Substitutions at the interface between a nanobody and the copper chaperone PCu(A)C

The starting design was a 112-residue nanobody whose CDR2 lay alongside a strand of its target, the alphaproteobacterial copper chaperone PCu(A)C. All structures and changes in binding described here were predicted, not measured.

Target sequence: RPGAAYLTLKSDVDDRLVGVTTPVADEVTLHATETDTAGVSWMTRIEALDLLAEEAVTLTPGSMHLMLTGLSEKLAEGSTFPLTLRFETAGEIRIDVPVLGVAAIGPEGPAE

Starting nanobody sequence: EVQLVESGGGLVQAGGSLRLSCVASGINMPDNPIAWYRQPPGNERDWVATIFEGLLFYADSVKGRFTVSRDNAKNTLYLQMNSLEPEDTATYYCWDDNNDIWGQGTLVTVSS

Predicted starting complex, target first:
Amino acid sequence: RPGAAYLTLKSDVDDRLVGVTTPVADEVTLHATETDTAGVSWMTRIEALDLLAEEAVTLTPGSMHLMLTGLSEKLAEGSTFPLTLRFETAGEIRIDVPVLGVAAIGPEGPAE
Amino acid sequence: EVQLVESGGGLVQAGGSLRLSCVASGINMPDNPIAWYRQPPGNERDWVATIFEGLLFYADSVKGRFTVSRDNAKNTLYLQMNSLEPEDTATYYCWDDNNDIWGQGTLVTVSS
Repeated sequence: RPGAAYLTLKSDVDDRLVGVTTPVADEVTLHATETDTAGVSWMTRIEALDLLAEEAVTLTPGSMHLMLTGLSEKLAEGSTFPLTLRFETAGEIRIDVPVLGVAAIGPEGPAE
Repeated sequence: EVQLVESGGGLVQAGGSLRLSCVASGINMPDNPIAWYRQPPGNERDWVATIFEGLLFYADSVKGRFTVSRDNAKNTLYLQMNSLEPEDTATYYCWDDNNDIWGQGTLVTVSS
């Protein structure tokens, strides 16, 4: 199963997160959980995330998360790994984020 | 010549608040990714938050409780910690990613 990462981010100006990479995975994608009026939920891939100035965006289970697929190494829950975030205005920044969710995430592969 | 000095730690009861400071010299804070980390007793350092230019990033474990701010005139980074829990007990460090420089740390103890 793919790994997931969660964090909260905020920008002082309008900006847009347009890419995420990491040396430990083949692909990092952003997904949102959507729920219809009947209570049915599904995940939709988000190509880019808009940041409104001074408004925090929180990636949490049940709302939004970064999905890591094609992991090149095993990641234990609670360990950290680097992410490079590419913003249209701010440029690129690397942060270390903890792995949340499953106890171990390995180089396996298919998303279910 | 690059120095980071943390202060503001202390003993506080659960539910309380503290404000930590990280004063920098030898660098211009907005141009450098500066992060807060914490090291609980007997454990490894955990990432808490990062600021770079106008971007703020928070670990999931502190979202909604901790706020990072910066005073560029004083070249000082702040960590406002609210709703403290015993699990927040740690030595808190600021870190300059570009220069790989750590402060000496300030101890925060949260009693129940």

Residues are numbered sequentially along each chain, not by an antibody scheme. Binder Gly54, Leu56 and Tyr58 formed backbone-to-backbone hydrogen bonds with target Asp12, Lys10 and Thr8, respectively. Between them, binder Leu55 rested against target Ser11, Phe87 and Ala90, and binder Phe57 against target Leu9, Leu85, Phe87 and Ile93, the last of which also met binder Phe52. In the binder's framework, Tyr37 hydrogen-bonded to target Asp96, Trp47 covered target Ile95, Asp96 and Val97, and Asp60 and Lys63 touched target Tyr6 and Thr58, respectively.

Each design introduced substitutions into the best binder so far, termed the template, and was compared with it.

1. Our calculations indicated that Leu56Lys with Tyr58Arg strongly disfavored complex formation. The original residues had paired with the backbone of target Lys10 and Thr8, whereas the variant could not be placed reliably. Two added positive charges near target Lys10 may have been unfavorable, but their effects were not separated.

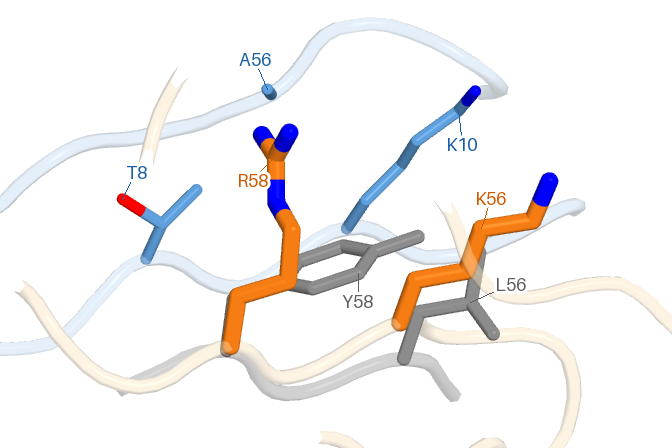
Leu56Lys and Tyr58Arg laid onto the template's pose, with old side chains gray, new ones orange, and target Thr8, Lys10 and Ala56 blue. Here and below, any dashes link polar atoms that lie close in one sampled model; the text goes by what most predictions agree on, which may be fewer bonds.

2. Predicted binding worsened greatly with Gly54Phe and Tyr58Arg. No dependable pose replaced the one that had paired these positions with target Asp12 and Thr8. Glycine permits backbone conformations that phenylalanine resists, which offered one explanation, although Tyr58Arg was again present.

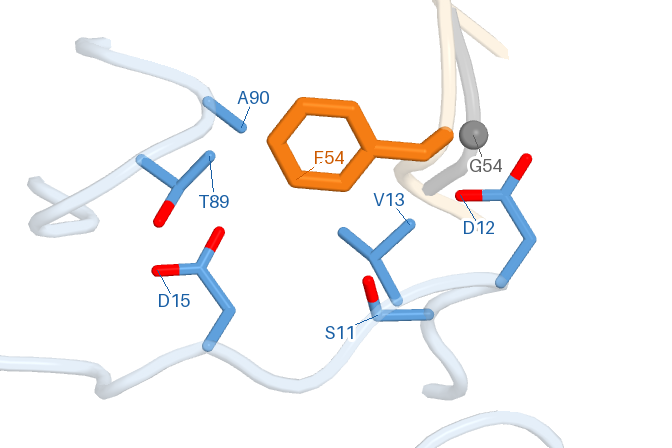
Gly54Phe overlaid on the template's pose, with target Ser11, Asp12, Val13, Asp15, Thr89 and Ala90.

3. Introducing Gly54Ala and Phe57Glu gave much looser predicted binding. Binder Phe57 had sat among the hydrophobic side chains of target Leu9, Leu85, Phe87 and Ile93, where burying a carboxylate would be costly. This plausibly explained why no clear binding mode emerged, though the alanine may have contributed.

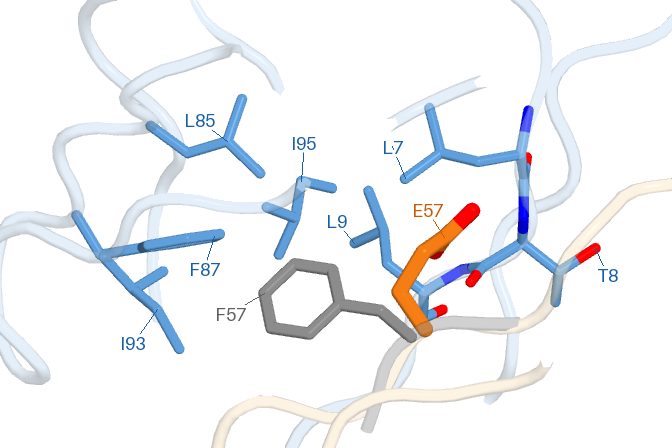
Phe57Glu overlaid on the template's pose, with target Leu9, Leu85, Phe87 and Ile93.

4. The complex bearing Ile34Leu and Leu56Thr was predicted to be tighter than the template's. Binder position 34, in CDR1, made no persistent target contact in either form, and Thr56 kept the backbone bond to target Lys10, while binder Pro33 gained contact with target Ile93. Threonine's preference for strands or a shift in CDR1 could have been responsible. Both substitutions were carried forward.

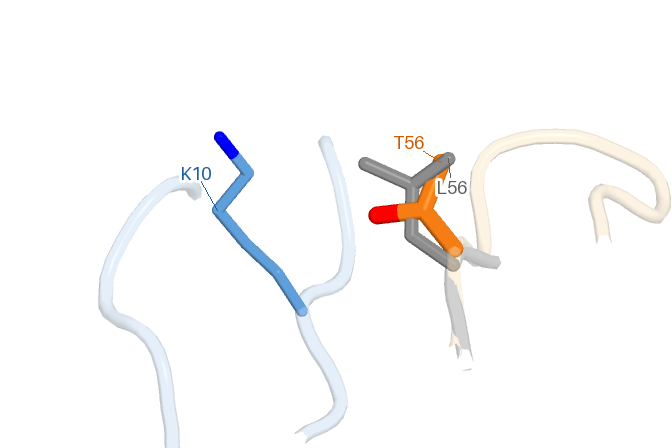
Leu56Thr beside target Lys10.

5. The calculations indicated that Gly54Val with Phe57Tyr heavily disfavored association. The variant's placement was uncertain, so its contacts could not be read. Tyrosine would bring a hydroxyl into the nonpolar patch around target Phe87, and branched valine might strain the backbone that had paired with target Asp12.

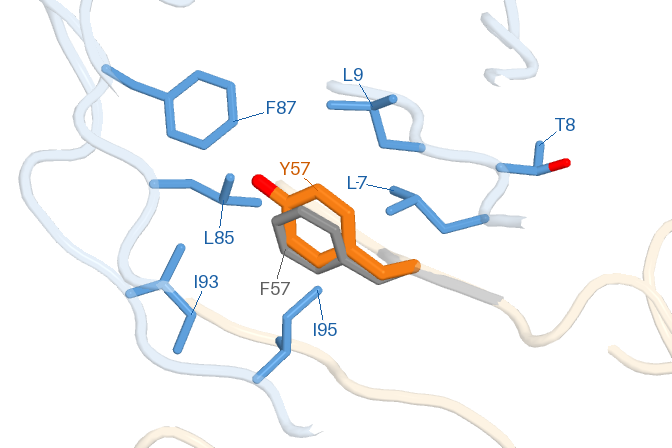
Phe57Tyr overlaid on the template's pose, with target Leu9, Leu85, Phe87 and Ile93.

6. Predicted binding improved with Phe57Ile alone. Isoleucine retained the contacts with target Leu9, Phe87 and Ile93, gave up target Leu85, and reached target Leu7 and Ile95. A branched aliphatic side chain apparently suited this patch better than a flat ring, even though binder Pro33 lost touch with target Ile93 and binder Thr50 with target Ile95. This design became the template.

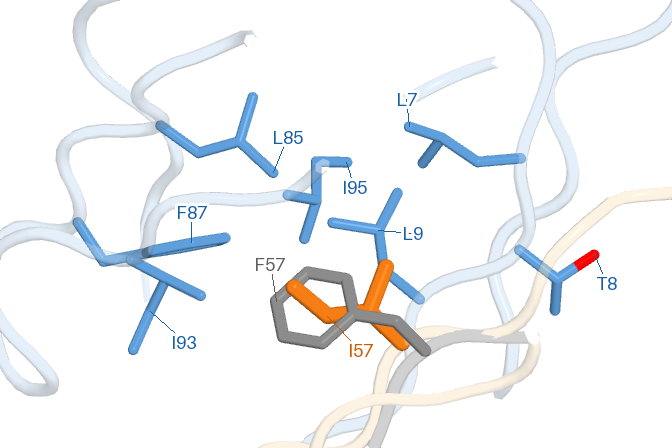
Phe57Ile among target Leu7, Leu9, Leu85, Phe87, Ile93 and Ile95.

7. Introducing Gly54Asn left predicted binding about steady. Asparagine preserved the backbone bond to target Asp12 and added contacts with that residue and target Val13, without evident benefit. It adopts glycine-like turn conformations more readily than most residues, which may explain the tolerance. The template kept its glycine.

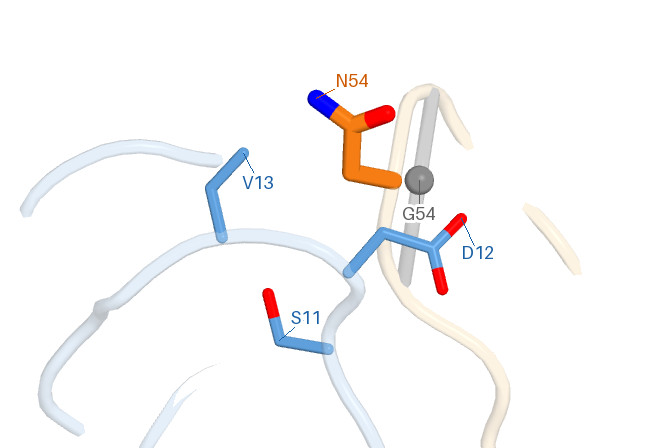
Gly54Asn beside target Ser11, Asp12 and Val13.

8. The complex bearing Tyr58Gln and Asp97Trp was predicted to be far looser than the template's. Binder Gln58 kept the backbone bond to target Thr8 but lacked the tyrosine's packing against it. In CDR3, a salt bridge from Asp97 to target Arg94 gave way to simple contact by tryptophan, and binder Leu55 also parted from target Ser11. Depriving the arginine of a polar partner was a plausible cause, though not an isolated one.

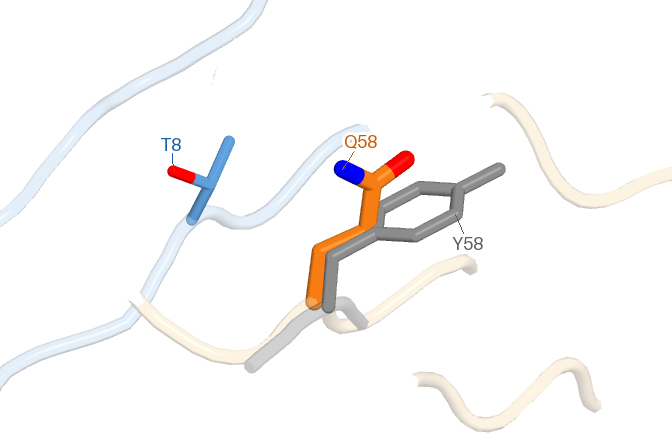
Tyr58Gln beside target Thr8.

9. By our calculations, Gly54Tyr with Leu55Ser strongly disfavored complex formation. No trustworthy arrangement of the two chains was found. Serine was probably too small and polar to replace leucine against target Phe87 and Ala90, while tyrosine may have restricted the backbone opposite target Asp12.

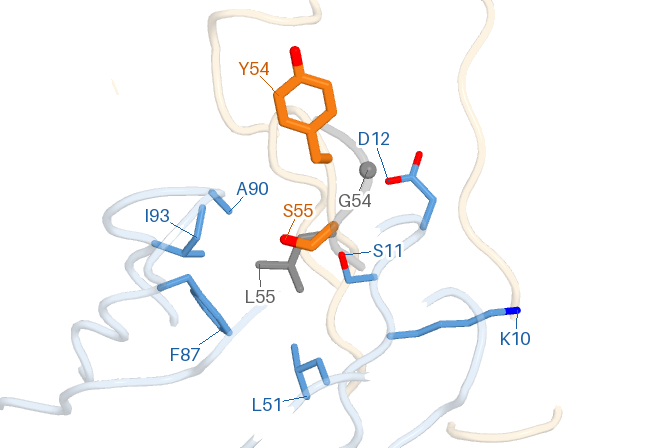
Leu55Ser and Gly54Tyr overlaid on the template's pose, with target Ser11, Asp12, Phe87 and Ala90.

10. Computed binding deteriorated sharply with Thr50Ile and Tyr58His. Binder Thr50 had only grazed target Ile93 and Ile95, and Tyr58 had both bonded to and leaned on target Thr8. The variant had no well-defined pose, and these earlier contacts did not explain so large a loss.

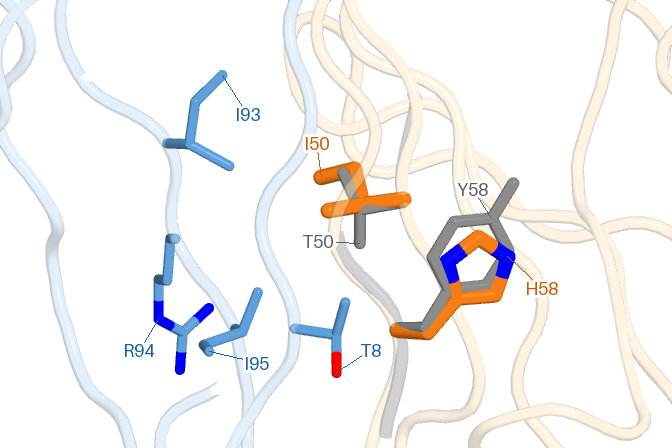
Tyr58His and Thr50Ile with target Thr8, Ile93, Arg94 and Ile95.

11. Introducing Leu55Arg alone produced much looser predicted binding. Leucine had fitted against target Ser11, Phe87 and Ala90, but with arginine the binder could no longer be positioned with confidence. Here the loss belonged to a single substitution, suggesting that this largely nonpolar site could not accommodate a long, charged side chain.

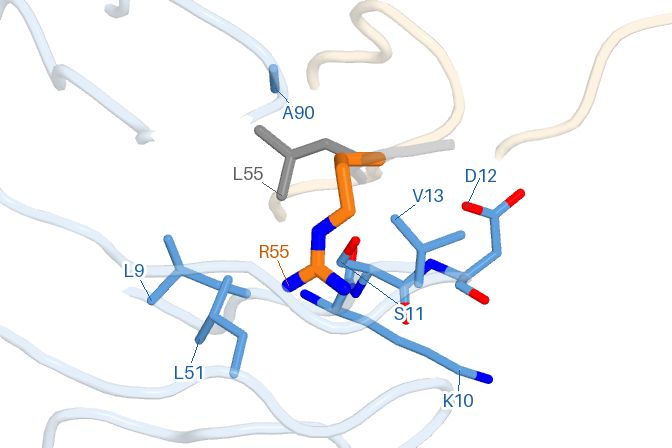
Leu55Arg overlaid on the template's pose, with target Leu9, Ser11, Leu51 and Ala90.

12. With Gly54Gln and Ile57Tyr, the complex was expected to be far looser than the template's. Binder Ile57 had spanned the hydrophobic surface formed by target Leu7, Leu9, Phe87, Ile93 and Ile95, and no credible pose remained. As in design 5, a tyrosine at this site coincided with loss of the glycine, so either could have been responsible.

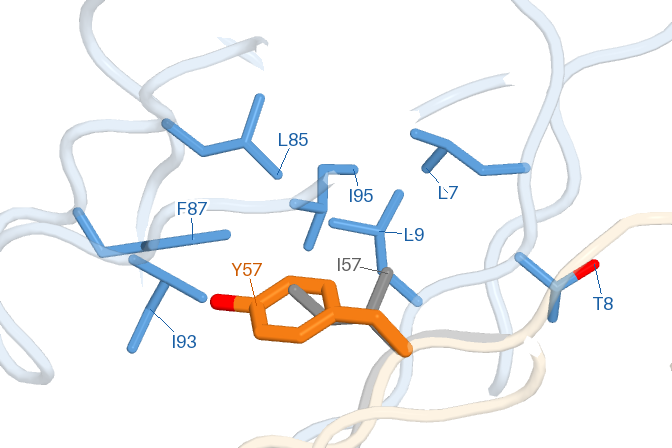
Ile57Tyr overlaid on the template's pose, with target Leu7, Leu9, Phe87, Ile93 and Ile95.

13. Our calculations indicated that Phe52Leu with Leu55Gln greatly disfavored association. Binder Phe52 had touched target Ile93, and Leu55 had lain against target Ser11, Phe87 and Ala90; the new contacts were unresolved. A polar amide at binder position 55 seemed the likelier cause, given the results with serine and arginine, but Phe52Leu was not tested separately.

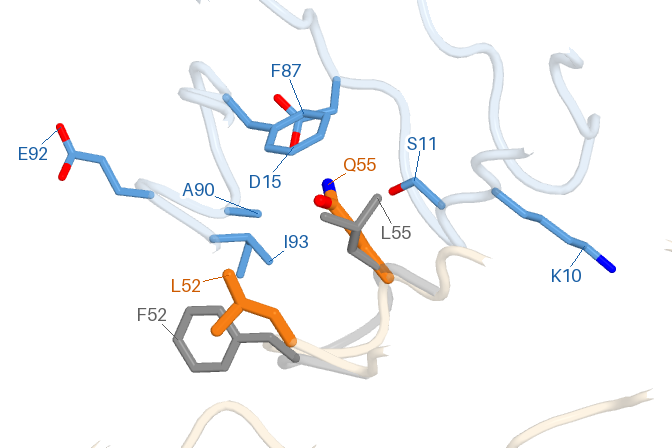
Leu55Gln and Phe52Leu overlaid on the template's pose, with target Ser11, Phe87, Ala90 and Ile93.

14. Predicted binding fell steeply with Leu55Tyr and Ile57Phe. Both replaced residues had contacted target Phe87, and the variant lacked a reliable pose. Since binder Phe57 had been accommodated in the starting design, suspicion fell mainly on the tyrosine, perhaps too bulky for the leucine's site, or on crowding between the two rings.

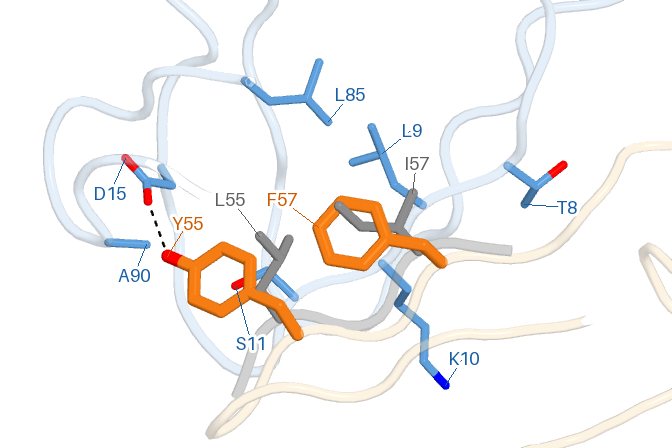
Ile57Phe and Leu55Tyr with target Leu9, Ser11, Leu85 and Ala90.

15. Introducing Asp97Gln and Asn99Ser gave tighter predicted binding. In place of the salt bridge, binder Gln97 hydrogen-bonded to the backbone of target Glu92 and Arg94 and lay against target Ile93 and Arg94. Binder position 99 made no lasting contact before or after, so the longer, neutral glutamine was the more probable contributor. Elsewhere, binder Pro33 and Tyr37 gained packing with target Ile93 and Asp96, respectively, and binder Glu44 hydrogen-bonded to target Thr80, while binder Thr56 lost its bond to target Lys10. Both substitutions entered the template.

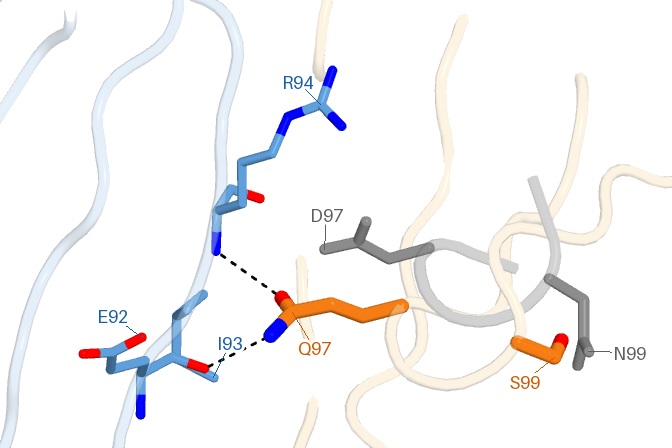
Asp97Gln and Asn99Ser with target Glu92, Ile93 and Arg94.

16. The complex bearing Phe52Tyr and Tyr58Lys was predicted to differ little from the template's. Binder Tyr52 still met target Ala90 and Ile93, and Lys58 kept the backbone bond to target Thr8, implying that a ring was dispensable at position 58. New backbone hydrogen bonds from binder Asp60 to target Tyr6 and binder Gln97 to target Arg94 brought no net gain. The template was retained.

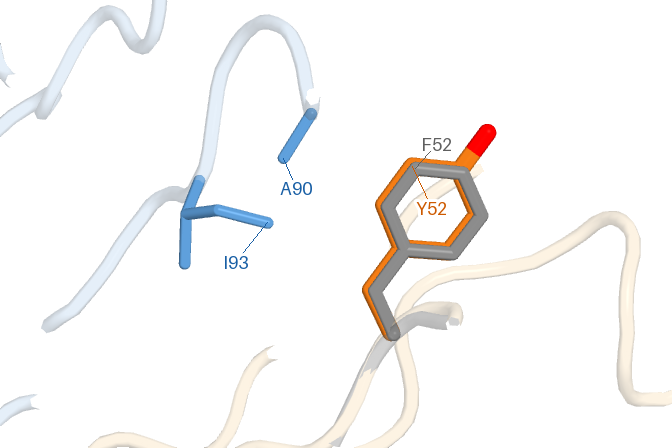
Phe52Tyr beside target Ala90 and Ile93.

17. The calculations indicated that Phe52His with Gln97Glu was roughly neutral toward complex formation. Histidine kept the contacts with target Ala90 and Ile93 and added a hydrogen bond to the former's backbone. Glutamate held on to target Arg94 but lost target Glu92 and Ile93, consistent with removal of the amide donor. Gain and loss may have offset each other, and neither substitution was kept.

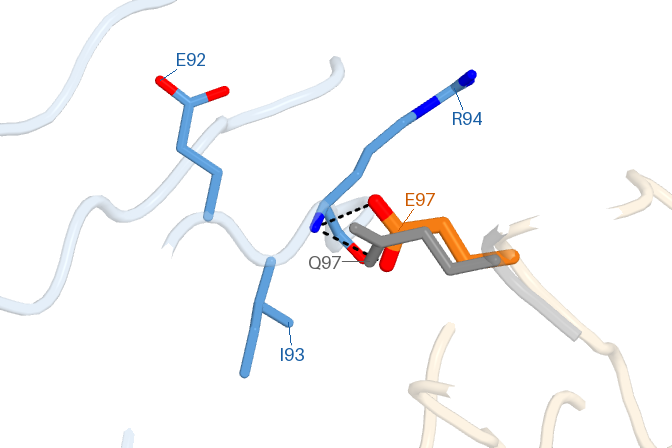
Gln97Glu beside target Glu92, Ile93 and Arg94.

18. Predicted binding improved with Phe52Lys and Tyr58Asp. Binder Lys52 stayed against target Ile93 and exchanged packing on target Ala90 for a hydrogen bond to its backbone, as suits a hydrocarbon chain ending in a donor. Binder Asp58 maintained the backbone bond to target Thr8, while contacts between binder Ile57 and target Leu9, and binder Lys63 and target Thr58, lapsed. The gain could not be assigned to either substitution, and both were kept.

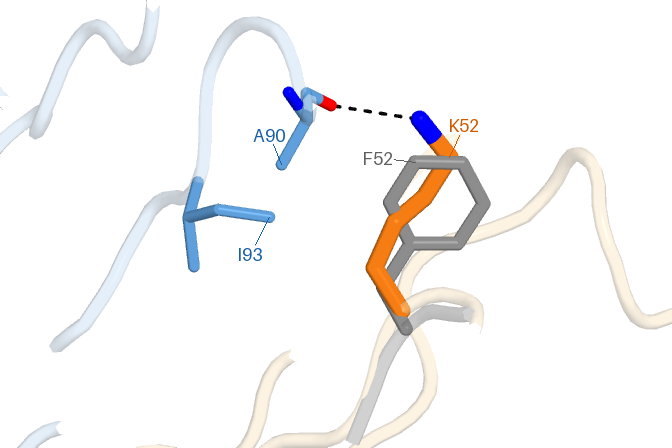
Phe52Lys beside target Ala90 and Ile93.

Design 18 was the best overall and was predicted to bind far better than the starting nanobody. It carried Ile34Leu, Phe52Lys, Leu56Thr, Phe57Ile, Tyr58Asp, Asp97Gln and Asn99Ser, and its model again showed the backbone bond between binder Thr56 and target Lys10.

Final nanobody sequence: EVQLVESGGGLVQAGGSLRLSCVASGINMPDNPLAWYRQPPGNERDWVATIKEGLTIDADSVKGRFTVSRDNAKNTLYLQMNSLEPEDTATYYCWDQNSDIWGQGTLVTVSS

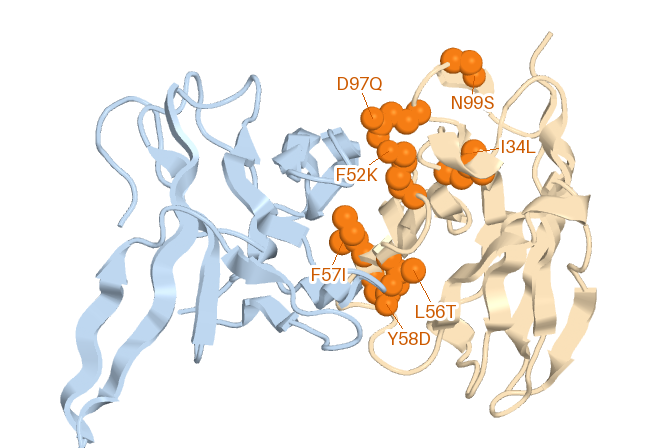
The whole final complex, with the target pale blue, the binder pale orange and side chains that differ from the start as orange spheres.

Taken together, the predictions favored a binder that paired its backbone at positions 54, 56 and 58 with target Asp12, Lys10 and Thr8, and placed aliphatic side chains between these bonds. Leucine at 55 and isoleucine at 57, facing the hydrophobic surface around target Phe87, had the support of single substitutions. Glycine or asparagine served at 54, and paired substitutions supported threonine at 56 and allowed tyrosine, lysine or aspartate at 58.

Around this core, the predictions favored side chains able both to lie against target Ile93 and to donate hydrogen bonds to nearby target backbone, as binder Lys52 and Gln97 did. Framework Tyr37 and Trp47, never varied, continued to engage the region of target Asp96. The clearest feature to avoid was arginine at binder position 55. With less certainty, because each came with a second substitution, the predictions also disfavored serine, glutamine or tyrosine at 55, glutamate or tyrosine at 57, the other residues tried at 54, and tryptophan at 97.